The target is a MarR family transcriptional regulator from Actinomycetes, or possibly one domain of it: MPAKSPKPKKSKASHEVEVRRVYDPPEPVDGVRVLVDRLWPRGMAKGDERIAGVEWCKDVAPSSELRTWYGHEEERFGEFAERYRAELAEGAAGEALAHLRELAAGGPLTLLTSTKAVPLSHAAVLREVLGEG

The starting binder is an antibody Fv, a pair of heavy and light variable domains: VH: EVQLQESGPSLVKPSQTLSLTCSVTGDSITKYIWSWIRKFPGNKLEYMGYIDFYGDTSYHPSLKSRISITRDTSKNQHYLQLSSVTTEDTATYYCANQNYDYWGEGTLVTVSA VL: DIVLTQSPATLSVTPGDSVSLSCRASQSVGDELHWYQQKSHESPRLLIKYADESLSGIPSRFSGSGSGTDFTLSINSVETEDFGMYFCQQVFNLPFTFGGGTKLEIK

Computed backbone of the complex, before any changes:
Amino acid sequence: MPAKSPKPKKSKASHEVEVRRVYDPPEPVDGVRVLVDRLWPRGMAKGDERIAGVEWCKDVAPSSELRTWYGHEEERFGEFAERYRAELAEGAAGEALAHLRELAAGGPLTLLTSTKAVPLSHAAVLREVLGEG
Amino acid sequence: EVQLQESGPSLVKPSQTLSLTCSVTGDSITKYIWSWIRKFPGNKLEYMGYIDFYGDTSYHPSLKSRISITRDTSKNQHYLQLSSVTTEDTATYYCANQNYDYWGEGTLVTVSA
Amino acid sequence: DIVLTQSPATLSVTPGDSVSLSCRASQSVGDELHWYQQKSHESPRLLIKYADESLSGIPSRFSGSGSGTDFTLSINSVETEDFGMYFCQQVFNLPFTFGGGTKLEIK
Repeated sequence: MPAKSPKPKKSKASHEVEVRRVYDPPEPVDGVRVLVDRLWPRGMAKGDERIAGVEWCKDVAPSSELRTWYGHEEERFGEFAERYRAELAEGAAGEALAHLRELAAGGPLTLLTSTKAVPLSHAAVLREVLGEG
Repeated sequence: EVQLQESGPSLVKPSQTLSLTCSVTGDSITKYIWSWIRKFPGNKLEYMGYIDFYGDTSYHPSLKSRISITRDTSKNQHYLQLSSVTTEDTATYYCANQNYDYWGEGTLVTVSA
Repeated sequence: DIVLTQSPATLSVTPGDSVSLSCRASQSVGDELHWYQQKSHESPRLLIKYADESLSGIPSRFSGSGSGTDFTLSINSVETEDFGMYFCQQVFNLPFTFGGGTKLEIK
């Protein structure tokens, strides 16, 4: 009987997708960190420690038309999420989503957004989408 | 310390191209997003567009056919070109660092026959 | 474009007065609104970011409030250096737009 350690177990945590505000300090458990806003956050240069080495995946963000319609109004979130999922099904947004799926397959992925109301953000929808599968 | 300075002609004739330079000292322009804002007579401010740290641009839709924002990383400068100008383009032009609250001093450009 | 309407256009006050400046957006911009001050012959200066967030180096007498479509800049006990133009700017969606400004002047 071999006395060797078993192979490392697969961990659900190595494929988890989280959402954090870009202004929060990074944590080691974040894994790969990707900014998913179309617009760069105010008050941060590329070299800021909170986003050092962070990929800016702006093409995954909702269209300007959809974002303007939504206005982050809570009563519109359900329809926003449905329309955003439709945008993610094709085009540049779909290609960007595929890239995020590839990153998530490689380990923990943290989506970053400047939005204060994270549960009403497109990043919250993205986390759900990336968790499906 | 990041510092910005606009330069270019103060008088431009109608139908010509307005060309302005923003010279940046104190850090590399590749680390930041750079924008142009203009202030018309009567204190109306207009955000014209930006160039990001990858060199990608975004422009105000009303200017999109006439505007070009470019950069030269070896000179640490970025540029505004606005073609086919009219007297309605008379304004004080600012370059600004969109990431932080850094602005150039502004330069008045008058478009007059 | 998202239109920002500032009121009043001019506000005449005596130093020591407390004032409120209004900015109303044509559609919701969440909290993505900034306030700037511009004095004569100077560049704009950021006072308040994201509706209500203070900035290092800005006197505490400046404060912001509001979300969605209605925003307020408050100045508690106006000082002589505060006279000048005040602008709001939305950064919710492109094109970014500014309000028409409020001139704060001495009575």

Numbering runs sequentially along each chain rather than following an antibody scheme, and binder positions are marked heavy or light. The site spans target loops bearing Leu39, Trp40, Arg42, Lys46, Trp56, His72 and Lys116, along with helical residues Lys58, Ser64, Arg67 and Thr68. It mixes positive charges with hydrophobic side chains. At the start, the heavy chain covers Trp40 through Lys46 and reaches Trp56 and Lys58, while the light chain meets Arg42, Lys116 and the stretch around Arg67.

All structures here are computed, and every effect on binding is a prediction drawn from them, not a measurement. Each candidate is built on, and compared with, the best design so far, called the incumbent.

## Candidate 1: heavy 56

Replacing heavy aspartate 56 with proline, in CDR-H2, is predicted to impair binding. The aspartate forms a salt bridge with target Lys58, whereas uncharged proline finds no lasting partner. Contacts also reshuffle elsewhere, with salt bridges to target Arg42 and Lys116 lost and one to Arg67 gained. The missing charge and proline's constraint on the backbone could both contribute.

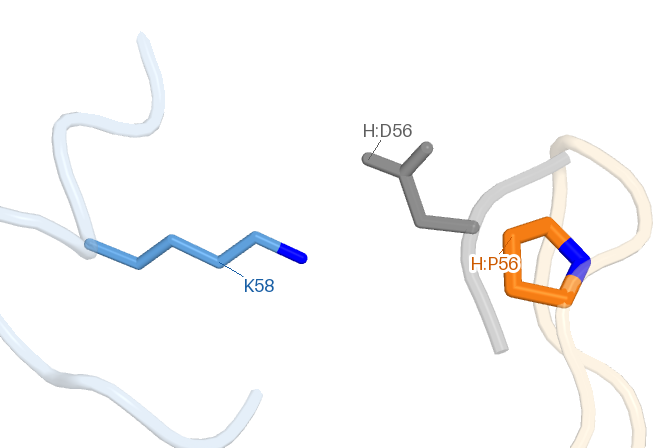
Heavy aspartate 56 to proline beside target Lys58, with the old side chain gray, the new one orange and the target blue. Only one of the repeated predictions is pictured each time, with dashes for its possible hydrogen bonds; the description keeps to bonds found in a majority of the models.

## Candidate 2: heavy 31

Changing heavy lysine 31 to glutamate, in CDR-H1, leaves predicted binding about the same. Either residue makes a backbone-to-backbone hydrogen bond with target Lys46. That bond does not involve the side chain, which may be why reversing the charge matters so little in this pose. The incumbent stays.

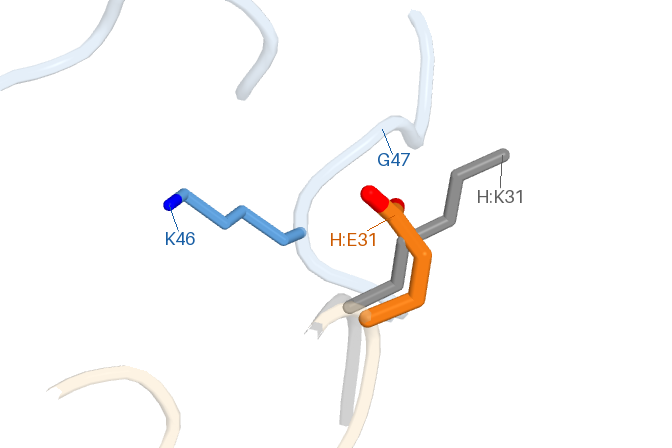
Heavy lysine 31 to glutamate, with target Lys46 and Gly47.

## Candidate 3: heavy 52 and 100

With heavy aspartate 52 changed to glutamate and heavy tyrosine 100 to tryptophan, the design is predicted to bind worse. In the incumbent, heavy Asp52 pairs with target Lys58, while heavy Tyr100 in CDR-H3 lies along target Gly43, Met44 and Ala45. Both replacements are larger and might disturb that fit, but the candidate has no reliable pose, and their effects cannot be separated.

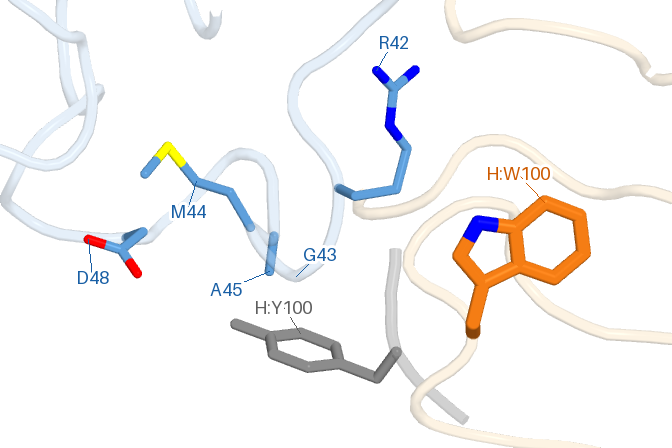
Heavy tyrosine 100 to tryptophan, with target Arg42, Gly43, Met44, Ala45 and Asp48.

## Candidate 4: light 34

Light histidine 34 to tyrosine, in CDR-L1, is predicted to impair binding. The histidine only grazes target Arg42, and the tyrosine version yields no dependable model of the complex. A larger ring might crowd the arginine, though the contacts do not establish a cause.

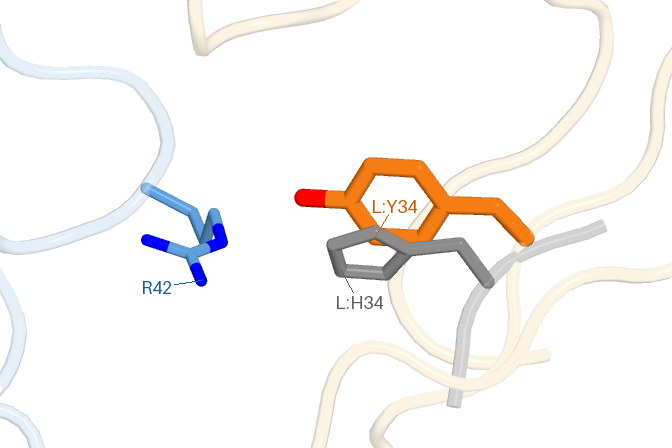
Light histidine 34 to tyrosine near target Arg42.

## Candidate 5: heavy 32 and light 34

Heavy tyrosine 32 becomes arginine and light histidine 34 becomes isoleucine, and the result is predicted to bind far worse. The tyrosine normally rests against target Ala45, with the histidine at the edge of target Arg42. No trustworthy pose emerges. Adding positive charge near a basic surface is a plausible liability, but either replacement could be responsible.

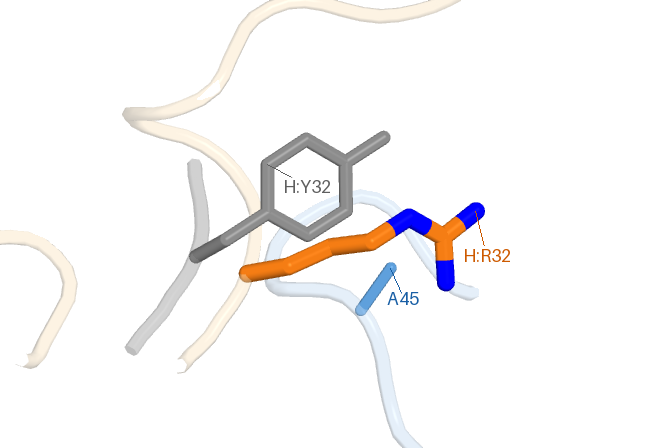
Heavy tyrosine 32 to arginine beside target Ala45.

## Candidate 6: heavy 54 and 99

Pairing heavy tyrosine 54 to asparagine with heavy asparagine 99 to aspartate makes little difference to predicted binding. The smaller heavy Asn54 gives up the tyrosine's packing against target Trp56. Heavy Asp99 keeps a hydrogen bond to the target's Gly43 backbone but trades contact with Met44 and Ala45 for packing against Arg42. An acid near that arginine may offset the losses, although no salt bridge appears. Neither replacement is kept.

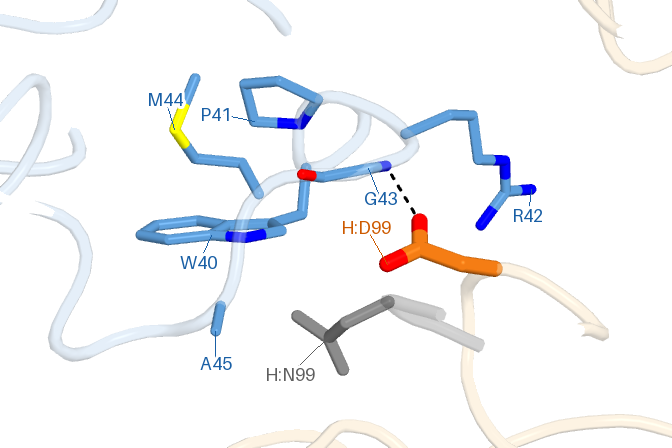
Heavy asparagine 99 to aspartate, with target Trp40 through Ala45.

## Candidate 7: light 31 and 94

Replacing light aspartate 31 with glycine and light leucine 94 with proline is predicted to impair binding severely. The aspartate lies against target Lys116, while the leucine has no persistent target contact. Glycine removes a charge and loosens CDR-L1, and proline restricts CDR-L3. Either could unsettle the interface, and the pose is too uncertain to say more.

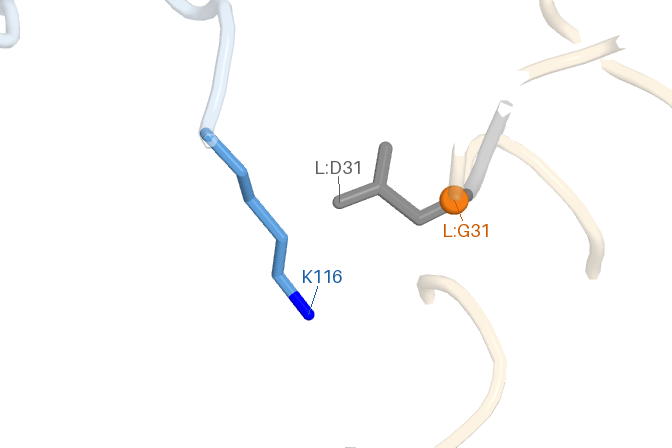
Light aspartate 31 to glycine beside target Lys116.

## Candidate 8: heavy 100

Heavy tyrosine 100 to phenylalanine gives a design predicted to bind worse. Tyrosine packs along target Gly43 to Ala45 and hydrogen-bonds to the Ala45 backbone. Phenylalanine, which lacks the hydroxyl, retains only the packing against Ala45. Together with candidate 3, this suggests that tyrosine's combination of size and polar tip suits the loop better than just any aromatic ring would.

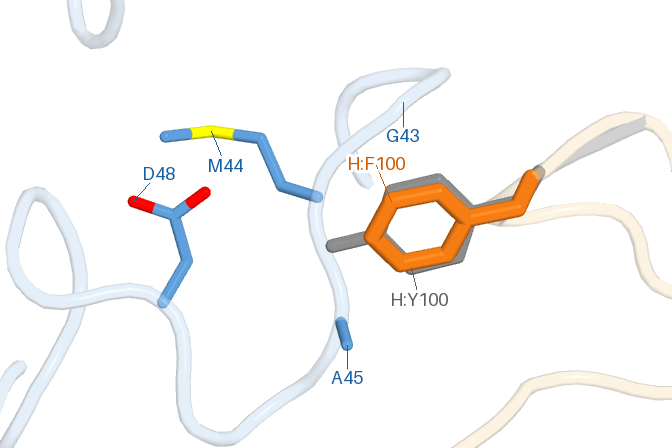
Heavy tyrosine 100 to phenylalanine, with target Gly43, Met44, Ala45 and Asp48.

## Candidate 9: light 50

When light tyrosine 50 in CDR-L2 becomes tryptophan, the design is predicted to bind much worse. The tyrosine packs against target Arg42 and hydrogen-bonds to that residue's backbone and to target Tyr23, while its own backbone bonds to target Lys116. Tryptophan is bulkier and has no hydroxyl, so it probably cannot reproduce this network. No convincing pose is found for it.

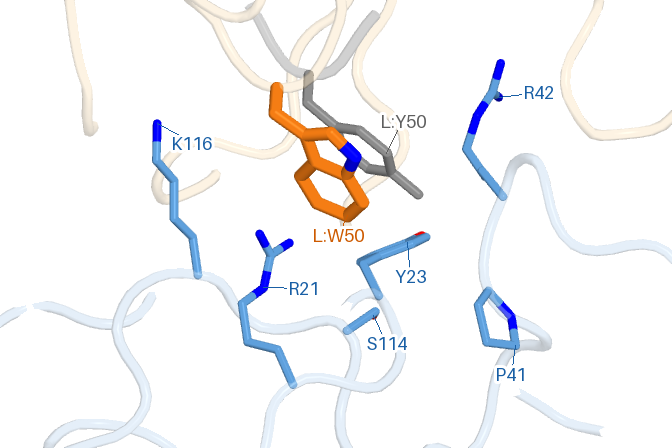
Light tyrosine 50 to tryptophan, with target Arg21, Tyr23, Pro41, Arg42, Ser114 and Lys116.

## Candidate 10: light 30

Light glycine 30 to leucine, in CDR-L1, is predicted to improve binding. The glycine only brushes target Gly71, and the leucine makes no steady contact of its own. Instead the pose shifts. Light Asp31 and Glu32 form salt bridges with target Arg42, and light Gln27 bonds to the backbone of target Thr68, while heavy Lys31, Tyr32 and Gln98 lose contacts.

Leucine permits fewer backbone shapes than glycine, so it may favor a loop conformation that presents the neighboring acids to the arginine. This candidate becomes the incumbent.

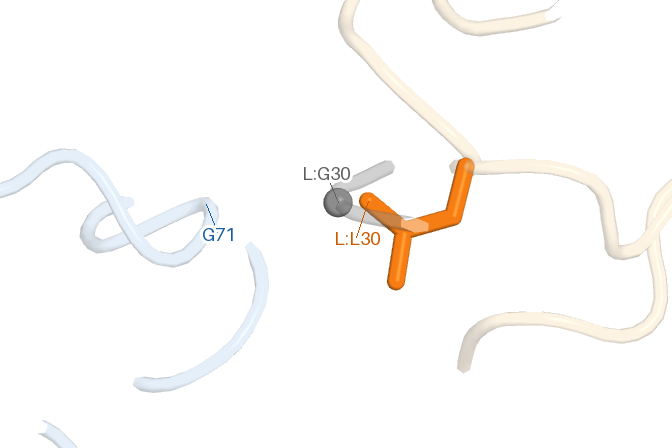
Light glycine 30 to leucine near target Gly71.

## Candidate 11: light 93

Swapping light asparagine 93 for serine, in CDR-L3, is predicted to impair binding. Asparagine hydrogen-bonds to target Thr68 and the backbone of Ser64 while lying against Arg67. Serine keeps only the Thr68 bond, probably because it is too short to span this part of the helix. Light Asp31 and Glu53 also lose their salt bridges to target Arg42.

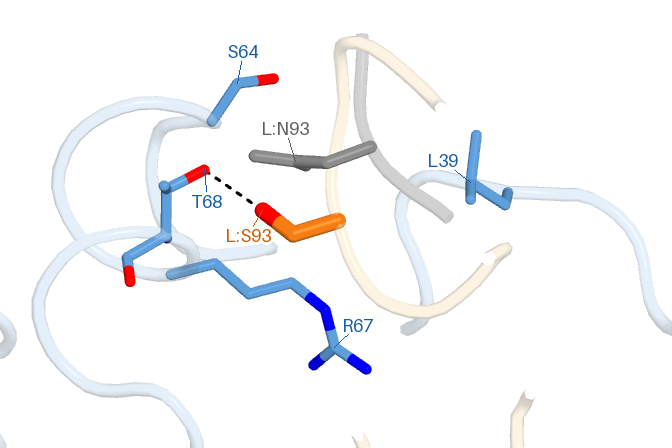
Light asparagine 93 to serine, with target Leu39, Ser64, Arg67 and Thr68.

## Candidate 12: heavy 33

Heavy isoleucine 33 to methionine, in CDR-H1, has essentially no predicted effect on binding. Both side chains nestle against target Trp40 and Trp56, which suggests that this patch accepts more than one shape of medium-sized hydrophobic residue. The incumbent keeps its isoleucine.

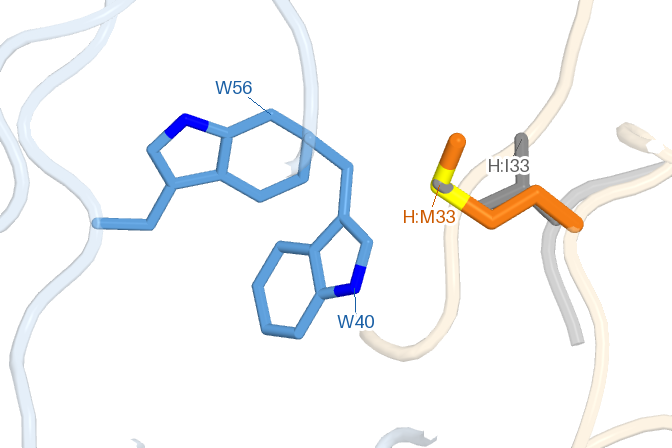
Heavy isoleucine 33 to methionine against target Trp40 and Trp56.

## Candidate 13: heavy 53

Turning heavy phenylalanine 53 into tyrosine, in CDR-H2, is predicted to impair binding. Phenylalanine contacts target Trp40, Lys46 and Trp56, and tyrosine loses Trp56. The added hydroxyl gains no hydrogen bond to the target and may nudge the ring out of place in these largely nonpolar surroundings.

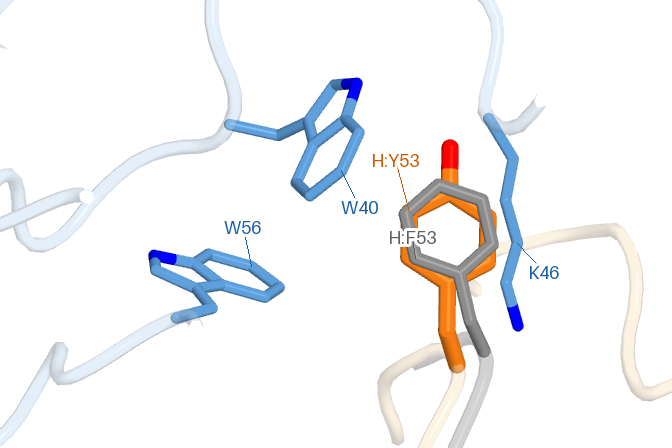
Heavy phenylalanine 53 to tyrosine, with target Trp40, Lys46 and Trp56.

## Candidate 14: heavy 52 and 53

Heavy aspartate 52 to phenylalanine, combined with heavy phenylalanine 53 to isoleucine, is predicted to bind far worse. The first replacement removes the acid that pairs with target Lys58 and touches Trp56. The second removes the flat ring lying against the target's tryptophans. Either loss could matter, and the candidate has no credible pose to inspect.

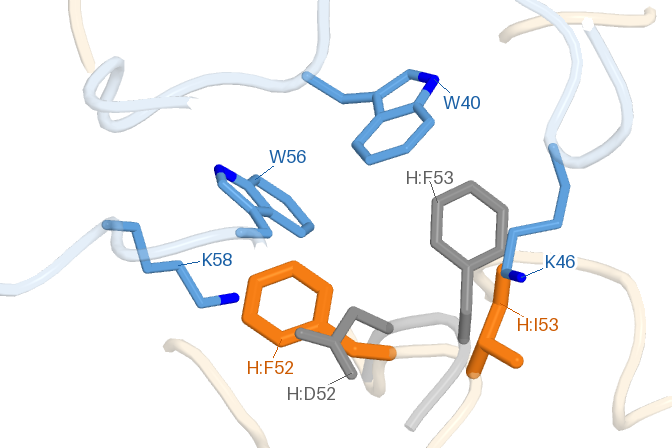
Heavy aspartate 52 to phenylalanine and heavy phenylalanine 53 to isoleucine, laid onto the incumbent's pose with target Trp40, Lys46, Trp56 and Lys58.

## Candidate 15: heavy 53 and light 32

Heavy phenylalanine 53 again becomes isoleucine, now alongside light glutamate 32 to arginine, and the pair is predicted to impair binding greatly. Light Glu32 forms a salt bridge with target Arg42, so an arginine there would be expected to repel its former partner. The heavy chain also loses its ring at the tryptophan patch. The pose is unresolved, and since neither replacement appears alone, the blame cannot be divided.

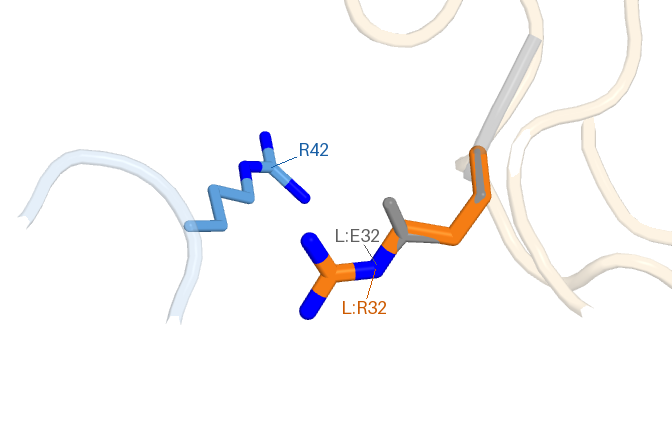
Light glutamate 32 to arginine, laid onto the incumbent's pose beside target Arg42.

## Candidate 16: heavy 31 and light 55

Heavy lysine 31 to glutamate, this time with light leucine 55 to valine, is predicted to improve binding. In the incumbent the lysine scarcely reaches target Lys46. Glutamate forms a salt bridge with it, and neighboring heavy Thr30 adds a backbone hydrogen bond to the same residue. Light position 55, in CDR-L2, makes no sustained target contact before or after.

The same glutamate was neutral in candidate 2, so the shifted pose may be what lets its charge count, though an indirect contribution from the valine cannot be excluded. Both replacements pass into the new incumbent.

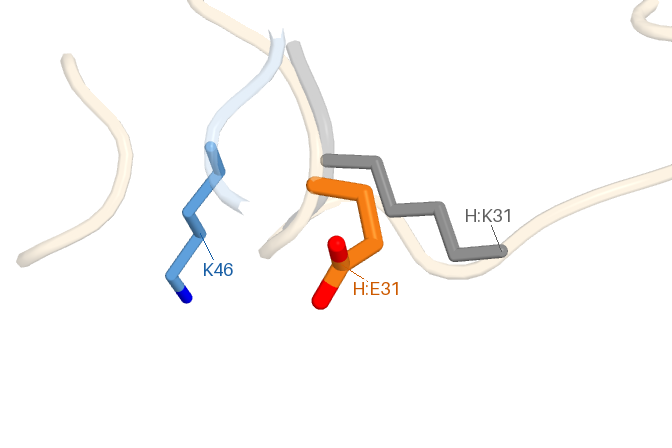
Heavy lysine 31 to glutamate beside target Lys46.

## Candidate 17: light 92

With light phenylalanine 92 replaced by aspartate, in CDR-L3, the design is predicted to bind far better. Phenylalanine packs against target Arg67 and hydrogen-bonds to it through the backbone. Aspartate preserves that bond, adds a salt bridge to Arg67, and both touches and hydrogen-bonds to target His72. Light Leu30 now rests against His72 as well. A small acid seems to complement this polar, basic corner better than a hydrophobic ring, and the replacement is kept.

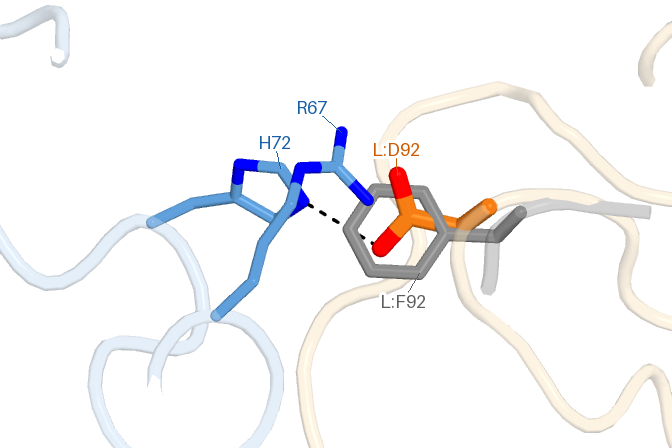
Light phenylalanine 92 to aspartate, with target Arg67 and His72.

## The resulting design

Candidate 17 is the best design overall. It carries heavy Glu31 and light Leu30, Val55 and Asp92, has a confidently modeled interface, and is predicted to bind far better than the starting antibody.

Its sequences are: VH: EVQLQESGPSLVKPSQTLSLTCSVTGDSITEYIWSWIRKFPGNKLEYMGYIDFYGDTSYHPSLKSRISITRDTSKNQHYLQLSSVTTEDTATYYCANQNYDYWGEGTLVTVSA VL: DIVLTQSPATLSVTPGDSVSLSCRASQSVLDELHWYQQKSHESPRLLIKYADESVSGIPSRFSGSGSGTDFTLSINSVETEDFGMYFCQQVDNLPFTFGGGTKLEIK

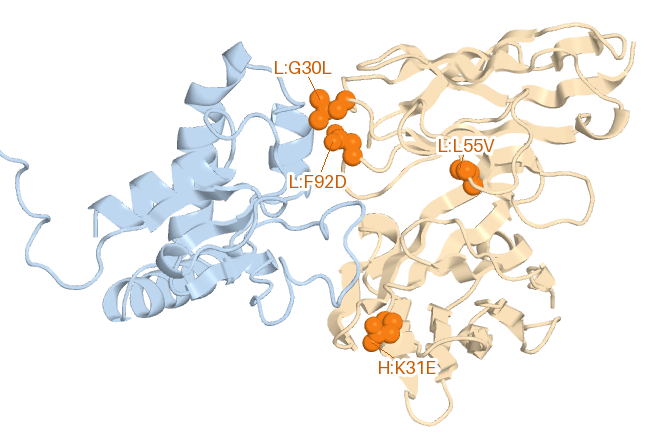
The final complex, with the target pale blue, the binder pale orange and the side chains that differ from the start as orange spheres.

## What this target wants

Above all, the predictions favor acids placed within reach of the target's basic residues. Light Asp92 meets Arg67 and His72, heavy Glu31 meets Lys46, and heavy Asp52 meets Lys58. Light Asp31, Glu32 and Glu53 gather around Arg42, an arrangement that light Leu30 appears to encourage.

Between those charges, the models favor well-fitted nonpolar side chains. The target's Trp40 and Trp56 patch suits phenylalanine at heavy 53 and either isoleucine or methionine at heavy 33, while light Leu94 and Phe96 cover target Leu39. The target helix from Ser64 to Thr68 prefers the reach of asparagine to serine at light 93. Light Tyr50 against target Arg42 is worth preserving, as is heavy Tyr100, although both were tested only in the starting pose and the latter is not among the final contacts.

The predictions argue against larger rings at light 34 and 50, a hydroxyl on heavy Phe53, and proline in place of heavy Asp56. They also caution against adding arginine opposite this already basic surface, though that evidence comes only from paired replacements.